# Reading a minibinder interface on an Alkalicoccus EVE domain

The target, from an EVE domain-containing protein of Alkalicoccus: MAQQSSSYLLNTNFKYNPEAHEAMLREGKAAAFYSPWKEKIERIQEGDRVFLYQSGTGIVAVGIGSGILDTQEYRGDPEEEYFTPLDQFHILKTPLSAPEMRQAAQSQFMFAQTMIALKQAQSDRLWNYIQENRL

The starting 88-residue minibinder: MTTVTARKILTLRYDGQDVDVYLVTAEHRGRRREAFSVIRADEPVPADDLDMVDLDEFVARELSPEERAKYAQYKAENPEIFAAVENQ

Predicted structure:
């Protein structure tokens, strides 16, 4: 039986916005800020896998899209943060570095984008490795 | 209404192909925000669909030493572009 859900690698923007990065980990959420980037959070649906990537470190947390989309004020600007809470949220015991991500997923990653849709095979390999080895 | 424009600032070699680096400028209600984006030169993307990228990390983790040197030269010669992205 073919199973279909989407999977996303979300860069938390740690280098330029460490406060937002920390809030995502503290609150167990995927978030983005200001148009046109904040609207990308709308793509995350209930049941979707989300991998939070910290610049310079690797994957630091994983979770499952809750299906809830909400907004809040960011830096004094109304509704400039969009976020979705992540179910089954786990911070990894040991971050999964970029080389380890490439090895586990058996693929290259282009860390050039805030939010990347993963192919099913990449996601399955990455998710299973993390579940077995880093939680 | 958000107005998004993108200006190509640099082309680099990645994984046997060209990637274009864009400075993306988003304006909404008189506020201006800038970010870098990187896309494959053979897969153009509308400006408002370009994602932000940590360009220093991409370069450091994905590119050859020759391309890293090219980037470092460009960055040193264009500090105002990088300051604009960092200081907003």
């Amino acid at each position: 039986m073919a199973q279909q859900s989407s999977s996303y690698l979300l860069n938390t923007n740690f280098k330029y916005n460490p406060e937002a990065h920390e809030a995502m980990l503290r609150e167990g959420k995927a978030a983005a800020f200001y148009s046109p980037w904040k609207e990308k959070i709308e793509r995350i649906q209930e049941g979707d896998r989300v991998f939070l990537y910290q610049s310079g470190t690797g994957i630091v947390a994983v979770g499952i899209g809750s299906g809830i989309l909400d907004t809040q004020e960011y830096r004094g600007d109304p509704e400039e943060e969009y976020f979705t809470p992540l179910d089954q949220f786990h911070i990894l015991k040991t971050p999964l570095s970029a080389p380890e991500m490439r090895q586990a997923a058996q693929s290259q990653f282009m860390f050039a984008q805030t939010m990347i849709a993963l192919k099913q095979a990449q996601s399955d390999r990455l998710w299973n490795y993390i579940q077995e080895n880093r939680l | 209404m958000t107005t998004v424009t993108a200006r190509k600032i640099l082309t680099l070699r990645y994984d046997g192909q060209d990637v274009d680096v864009y400075l993306v400028t988003a304006e909404h209600r008189g506020r201006r925000r800038e970010a870098f984006s990187v896309i494959r030169a053979d897969e153009p993307v509308p400006a408002d669909d370009l994602d932000m990228v940590d360009l220093d990390e991409f370069v450091a983790r994905e590119l050859s030493p020759e391309e890293r040197a090219k980037y470092a030269q460009y960055k040193a010669e264009n500090p105002e572009i990088f300051a604009a992205v960092e200081n907003q």

The site spans helices, strands and loops of the target. It offers aromatic and nonpolar surface at Y34, P36, W37, M110 and A112, positive charge at K15, K40, R43 and R102, and negative charge at D77. The binder meets it with its strands, its first helix and the loop leading into that helix.

All structures and outcomes here come from computational prediction, and real binding may differ. Each candidate makes substitutions in the template, the best binder so far, and is compared with it.

## 1. What does R31→P/R61→K do in the third strand and first helix?

Result: The pair is predicted to weaken binding, and the template stays. In the template, R31 forms a salt bridge with target D77, while R61 hydrogen-bonds to the backbone of target G56. Proline removes a charge and fits strands poorly, and lysine has fewer hydrogen-bond donors than arginine. The candidate cannot be placed reliably, so either could be responsible.

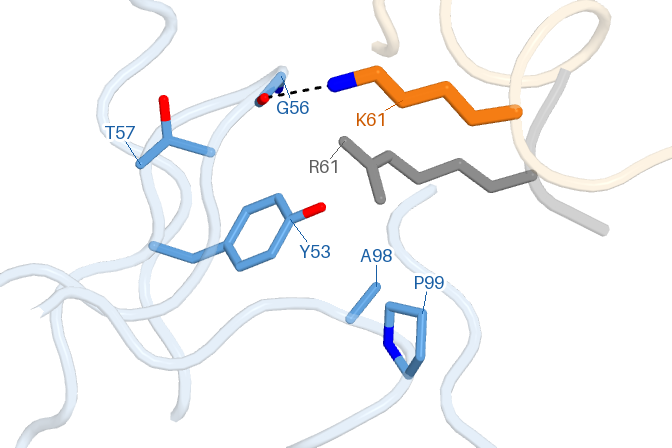
R61→K near target Y53, G56 and A98, with the old side chain gray, the new one orange and target residues blue. In every panel, a dashed line is a polar contact in that particular model; a bond that most other predictions lack is treated as absent in the text.

## 2. How does V53→F fare in the loop before the first helix?

Result: Predicted binding is essentially unchanged, and the binder keeps V53. Valine rests against target A112. Phenylalanine also reaches target M110 and gains a backbone hydrogen bond with A112, but these additions bring no clear benefit.

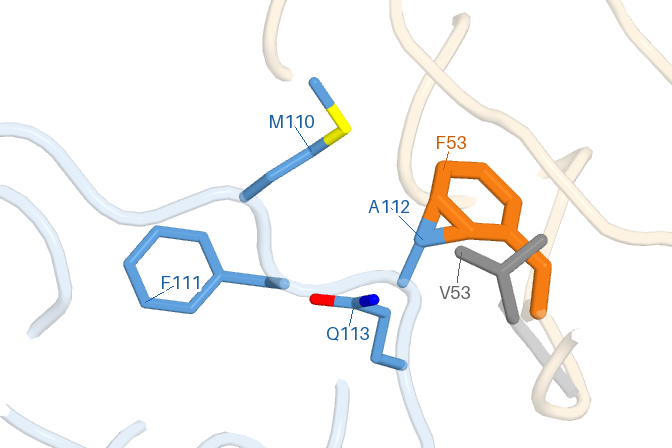
V53→F beside target M110, F111, A112 and Q113.

## 3. What happens with A47→R, earlier in that loop?

Result: This substitution is predicted to strengthen binding, and it enters the template. Neither alanine nor arginine keeps a steady hold on the target. Nearby, the backbone of binder L50 gains a hydrogen bond to target K40 and binder D51 gains one to the backbone of target T114, while binder M52 loses a backbone bond with T114. The benefit may come indirectly, through the way the loop settles.

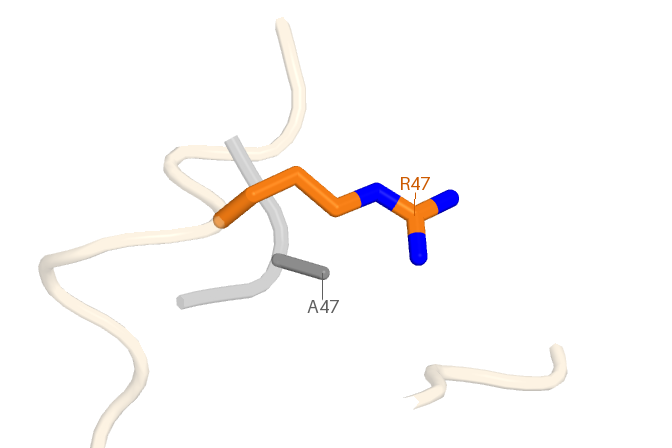
A47→R, with no target residue close enough to be drawn.

## 4. What about two loop substitutions, R29→Q/D49→I?

Result: Together they are predicted to impair binding and are set aside. Binder D49 forms salt bridges with target K40 and R43, which uncharged isoleucine cannot replace. R29 has no steady partner, and Q29 only grazes target E80. Losing the acid is a plausible cause, though binder R33 also loses its salt bridge with target D77.

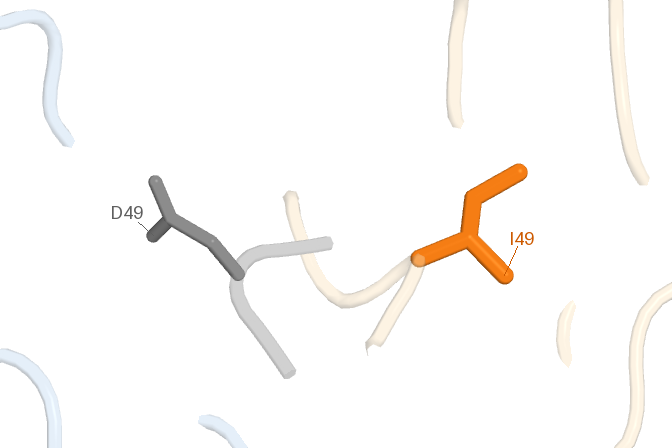
D49→I, with the old binder overlaid on the new pose and no target residue near enough to draw.

## 5. What does the charge reversal R61→E do in the first helix?

Result: It is predicted to weaken binding, so R61 stays. In the current template, arginine lies against target A98 and F111. Glutamate merely brushes target A98 and R102, forming no salt bridge despite its charge, and several binder loop bonds to target K40 disappear. Arginine's long side chain probably covers this patch better.

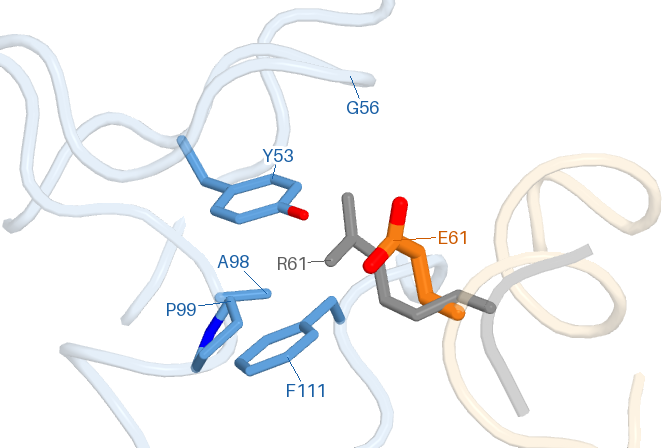
R61→E near target Y53, G56, A98 and F111.

## 6. How do the loop neighbors M52→Q/V53→I fare?

Result: The pair is predicted to improve binding, and both join A47→R in the template. Q52 keeps methionine's contact with target W37 and its backbone hydrogen bond to target T114, and also reaches target N13. I53 extends from target A112 to Q113. An amide beside asparagine and a slightly larger branched side chain both seem reasonable fits, but their contributions cannot be separated.

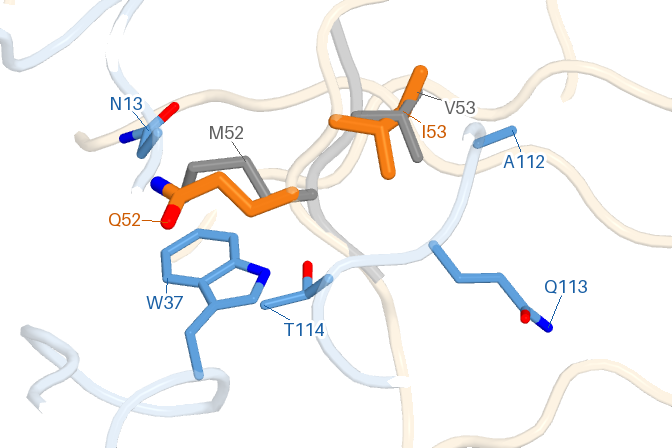
M52→Q/V53→I among target N13, W37, A112, Q113 and T114.

## 7. What follows from A35→S/D54→E, in the third strand and the loop?

Result: Binding is predicted to weaken sharply, and neither is kept. Binder D54 forms a salt bridge with target K15 and a hydrogen bond with target S55. The longer glutamate keeps the S55 bond but leaves K15 for target Y16 and A112. S35 still touches target W37, though it brings a hydroxyl to a spot alanine kept nonpolar. Either change could contribute.

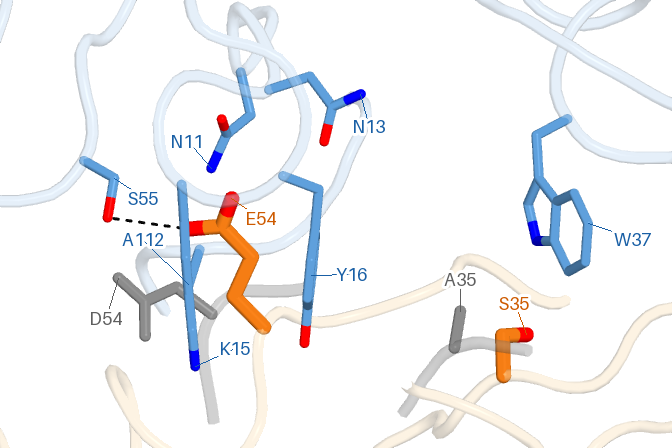
D54→E/A35→S with target K15, Y16, W37, S55 and A112.

## 8. What does D49→P/R61→N do in the loop and first helix?

Result: The combination is predicted to impair binding severely and is dropped. P49 touches target P36 but gives up aspartate's salt bridges with target K40 and R43. The short N61 leaves target A98 and F111 and scarcely reaches target R102. Both losses echo earlier candidates, and they may add up here.

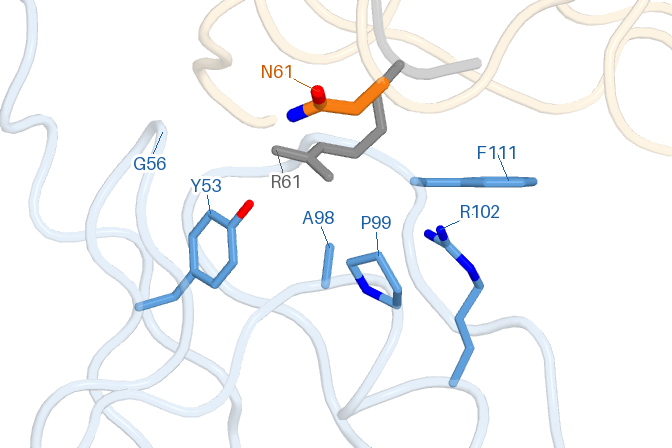
R61→N near target A98, R102 and F111.

## 9. What about D54→E/E57→A, around the start of the first helix?

Result: The template stays, as this pair is predicted to weaken binding greatly. Binder E57 hydrogen-bonds to target Y53, S55 and the backbone of G56, which alanine's methyl group cannot do. E54 again lacks aspartate's salt bridge with target K15, suggesting that length matters there as well as charge, although D54→E is never tested alone.

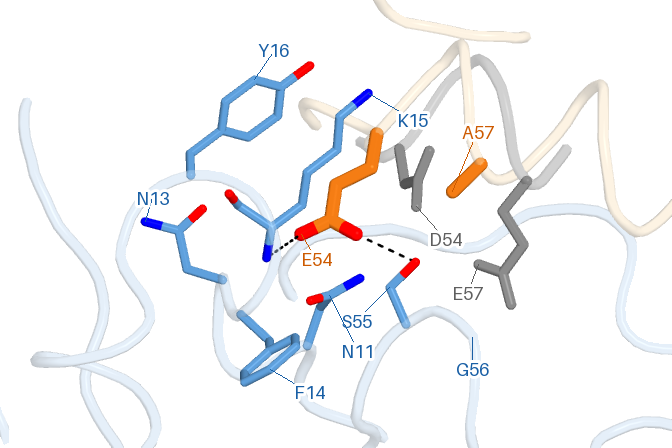
D54→E/E57→A near target K15, Y16, S55 and G56.

## 10. How does Q52→K fare in the loop?

Result: Lysine is predicted to impair binding, and Q52 remains. K52 still lies against target W37 and bonds to target T114 through its backbone, but it loses glutamine's contact with target N13. A neutral amide may suit this spot better than a positive charge. Binder V24 and V38 also lose contact with target W37 and A112, respectively, though this recurs with unrelated substitutions.

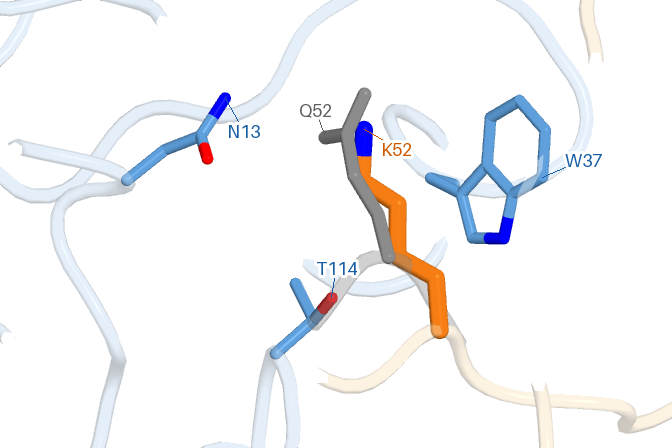
Q52→K beside target N13, W37 and T114.

## 11. What happens with I53→V/R61→E, in the loop and first helix?

Result: These substitutions are predicted to weaken binding and are not adopted. V53 touches target A112 and Q113 just as isoleucine does, whereas E61 gives up target A98 and F111 for a faint contact with R102. Since R61→E is unfavorable alone in candidate 5, it is the likelier cause.

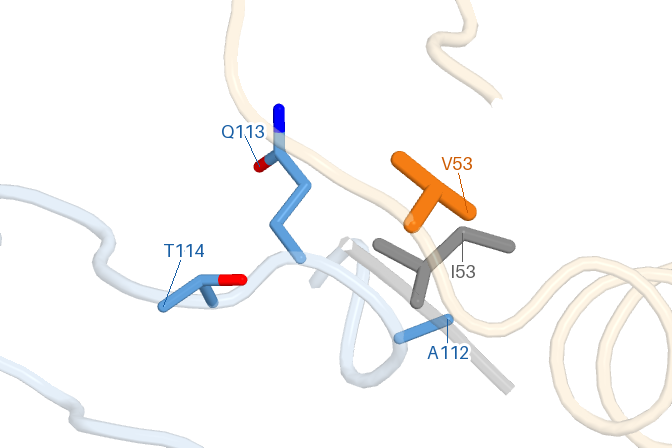
I53→V beside target A112, Q113 and T114.

## 12. What does V24→I/I53→T do in the second strand and the loop?

Result: The pair is predicted to impair binding greatly, leaving the template as it is. Binder V24 touches target W37, but the larger isoleucine does not hold that contact. The smaller, more polar T53 keeps target A112 and loses Q113. A new salt bridge between binder R29 and target E80 apparently cannot make up for the poorer fit.

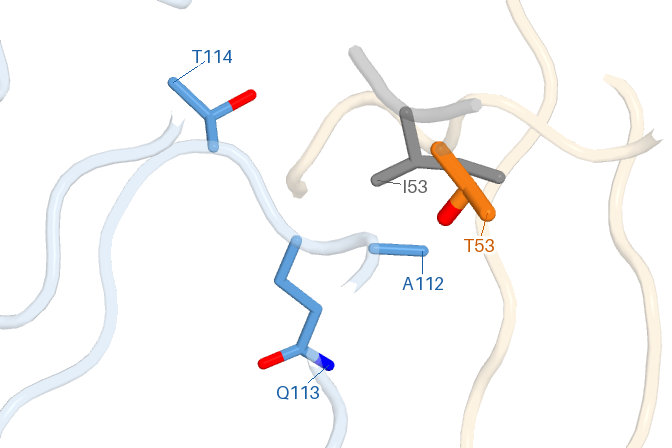
I53→T next to target A112, Q113 and T114.

## 13. How does E86→I fare in the third helix?

Result: On its own it is predicted to weaken binding sharply, so E86 stays. Glutamate lies against target Y16, while isoleucine has no steady partner. Binder V24 and A26 also lose contact with target W37. Glutamate's reach or better helix-forming tendency may matter, but the contacts do not fully explain so large an effect.

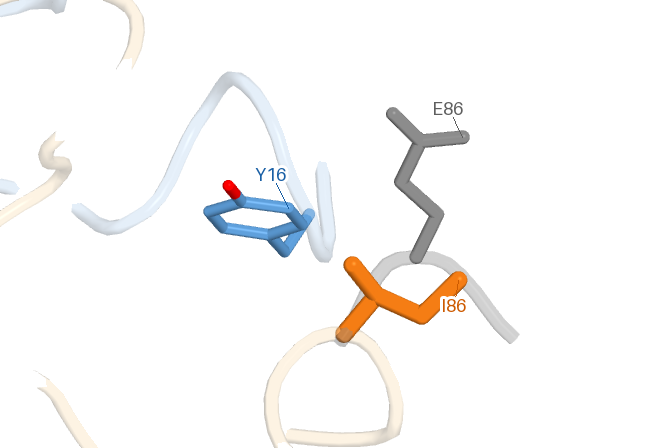
E86→I near target Y16.

## 14. What follows from D51→K/D56→E, in the loop and first helix?

Result: Binding is predicted to weaken greatly, and both are discarded. In the template, D51 hydrogen-bonds to the backbone of target T114, and D56 forms a salt bridge with target K15. Lysine cannot accept that hydrogen bond and could be repelled by nearby target K40, while glutamate lengthens the acid at 56. With no trustworthy arrangement for the complex, these remain inferences.

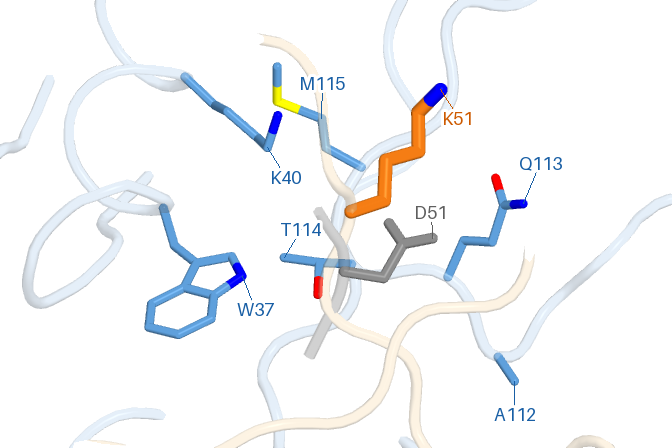
D51→K among target W37, K40, Q113 and T114.

## 15. What about V4→M/E57→Q, in the first strand and first helix?

Result: This pair is predicted to impair binding severely and is left behind. Binder V4 sits against target P36, and methionine is longer and more flexible. Glutamine keeps the size of E57 but turns a charged acceptor into a neutral amide, which could disturb its bonds to target Y53, S55 and G56. The binder's placement becomes uncertain, so neither explanation can be checked.

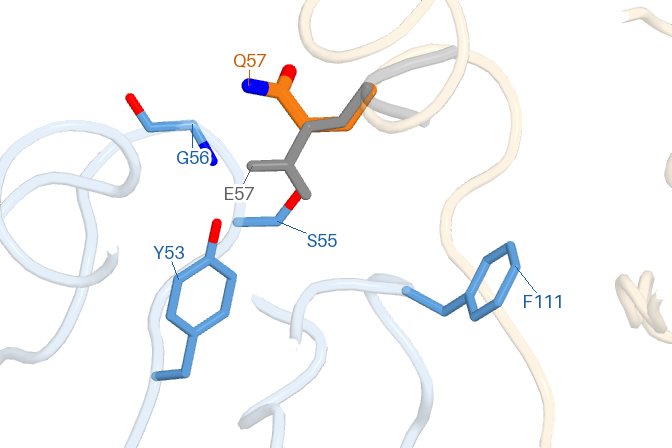
E57→Q near target Y53, S55, G56 and F111.

## 16. What does A6→L/R33→I do in the first and third strands?

Result: The pair is predicted to strengthen binding greatly and becomes part of the template. R33 bonds to target Y34 and D77, whereas I33 nestles against target Y34 and W37, a natural setting for a nonpolar, strand-favoring residue. Binder R31 gains hydrogen bonds to target Y34 and the backbone of R75, perhaps taking over the polar role. Neither A6 nor L6 steadily touches the target, but leucine could help the binder's fold, so the credit belongs to the pair.

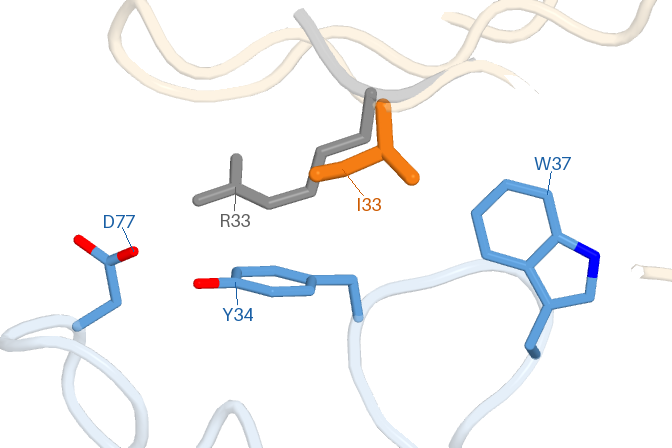
R33→I with target Y34, W37 and D77.

## 17. How does I53→W fare in the loop?

Result: Tryptophan is predicted to weaken binding, and I53 is retained. W53 adds target M110 to isoleucine's contacts with A112 and Q113. However, binder V38 loses target A112, and the backbone of binder D51 loses its hydrogen bond to target W37. The bulky ring may displace its neighbors. As with phenylalanine, reaching M110 brings no net gain.

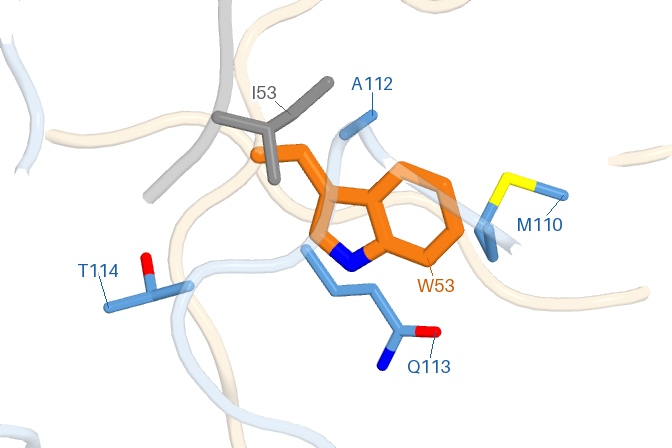
I53→W beside target M110, A112, Q113 and T114.

## 18. What happens with the loop substitutions T2→Q/D51→M?

Result: They are predicted to impair binding sharply, and the template is unchanged. Binder T2 touches target S35, and glutamine is a longer replacement. Methionine removes the carboxylate with which D51 bonds to the backbone of target T114. As in candidate 14, no dependable binding geometry emerges. That points toward D51, though it changes alongside another residue both times.

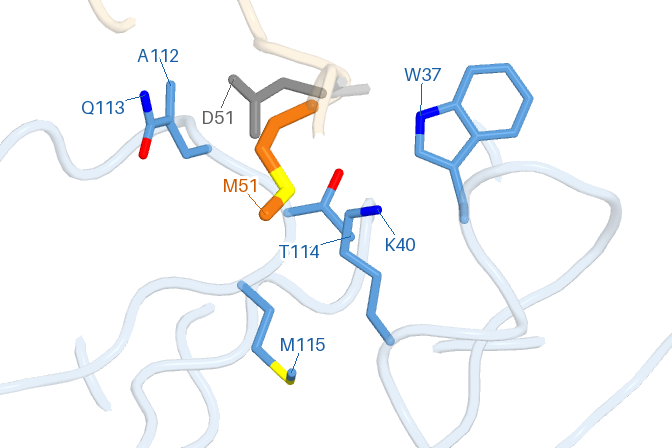
D51→M among target W37, K40, Q113 and T114.

## 19. What does F36→Y/Q52→L do in the third strand and the loop?

Result: The combination is predicted to weaken binding greatly and is not carried forward. Binder F36 only skims target Y16, and tyrosine adds a hydroxyl. Leucine replaces the amide of Q52, between target N13 and W37, with a branched hydrocarbon. Since methionine is tolerated there, shape may matter as well as polarity, but the complex is too uncertain to assign a cause.

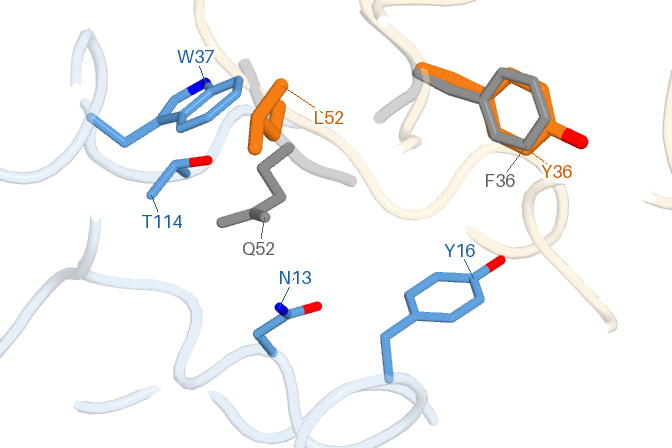
Q52→L/F36→Y near target N13, Y16, W37 and T114.

## What the predictions favor

The best design is candidate 16, carrying A6→L/R33→I/A47→R/M52→Q/V53→I. It is predicted to bind much more strongly than the starting design, with a confidently modelled interface.

Its sequence: MTTVTLRKILTLRYDGQDVDVYLVTAEHRGRRIEAFSVIRADEPVPRDDLDQIDLDEFVARELSPEERAKYAQYKAENPEIFAAVENQ

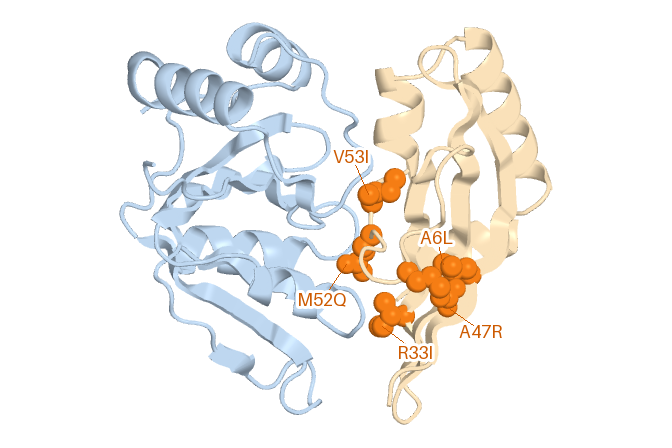
The whole final complex, with the target pale blue, the binder pale orange and side chains that differ from the start as orange spheres.

The predictions favor compact nonpolar side chains around target W37 and Y34, supplied by binder V24, A26, I33 and A35, with binder R31 providing polar bonds to target Y34, R75 and D77. Binder L6 and R47 are worth keeping although neither steadily touches the target.

Along the binder's loop and first helix, they favor well-placed acids: D49 for target K40 and R43, D51 for the backbone of target T114, D54 and D56 for target K15, and E57 for target Y53, S55 and G56. This evidence comes from paired substitutions, so individual contributions remain uncertain.

Single substitutions speak more clearly. The binder does better with glutamine than lysine at 52, isoleucine than tryptophan at 53, arginine than glutamate at 61, and glutamate than isoleucine at 86. On these predictions, avoid removing or lengthening the interface acids, shortening the side chain that covers target A98 and F111, or adding bulk at binder position 53 just to touch more of the target.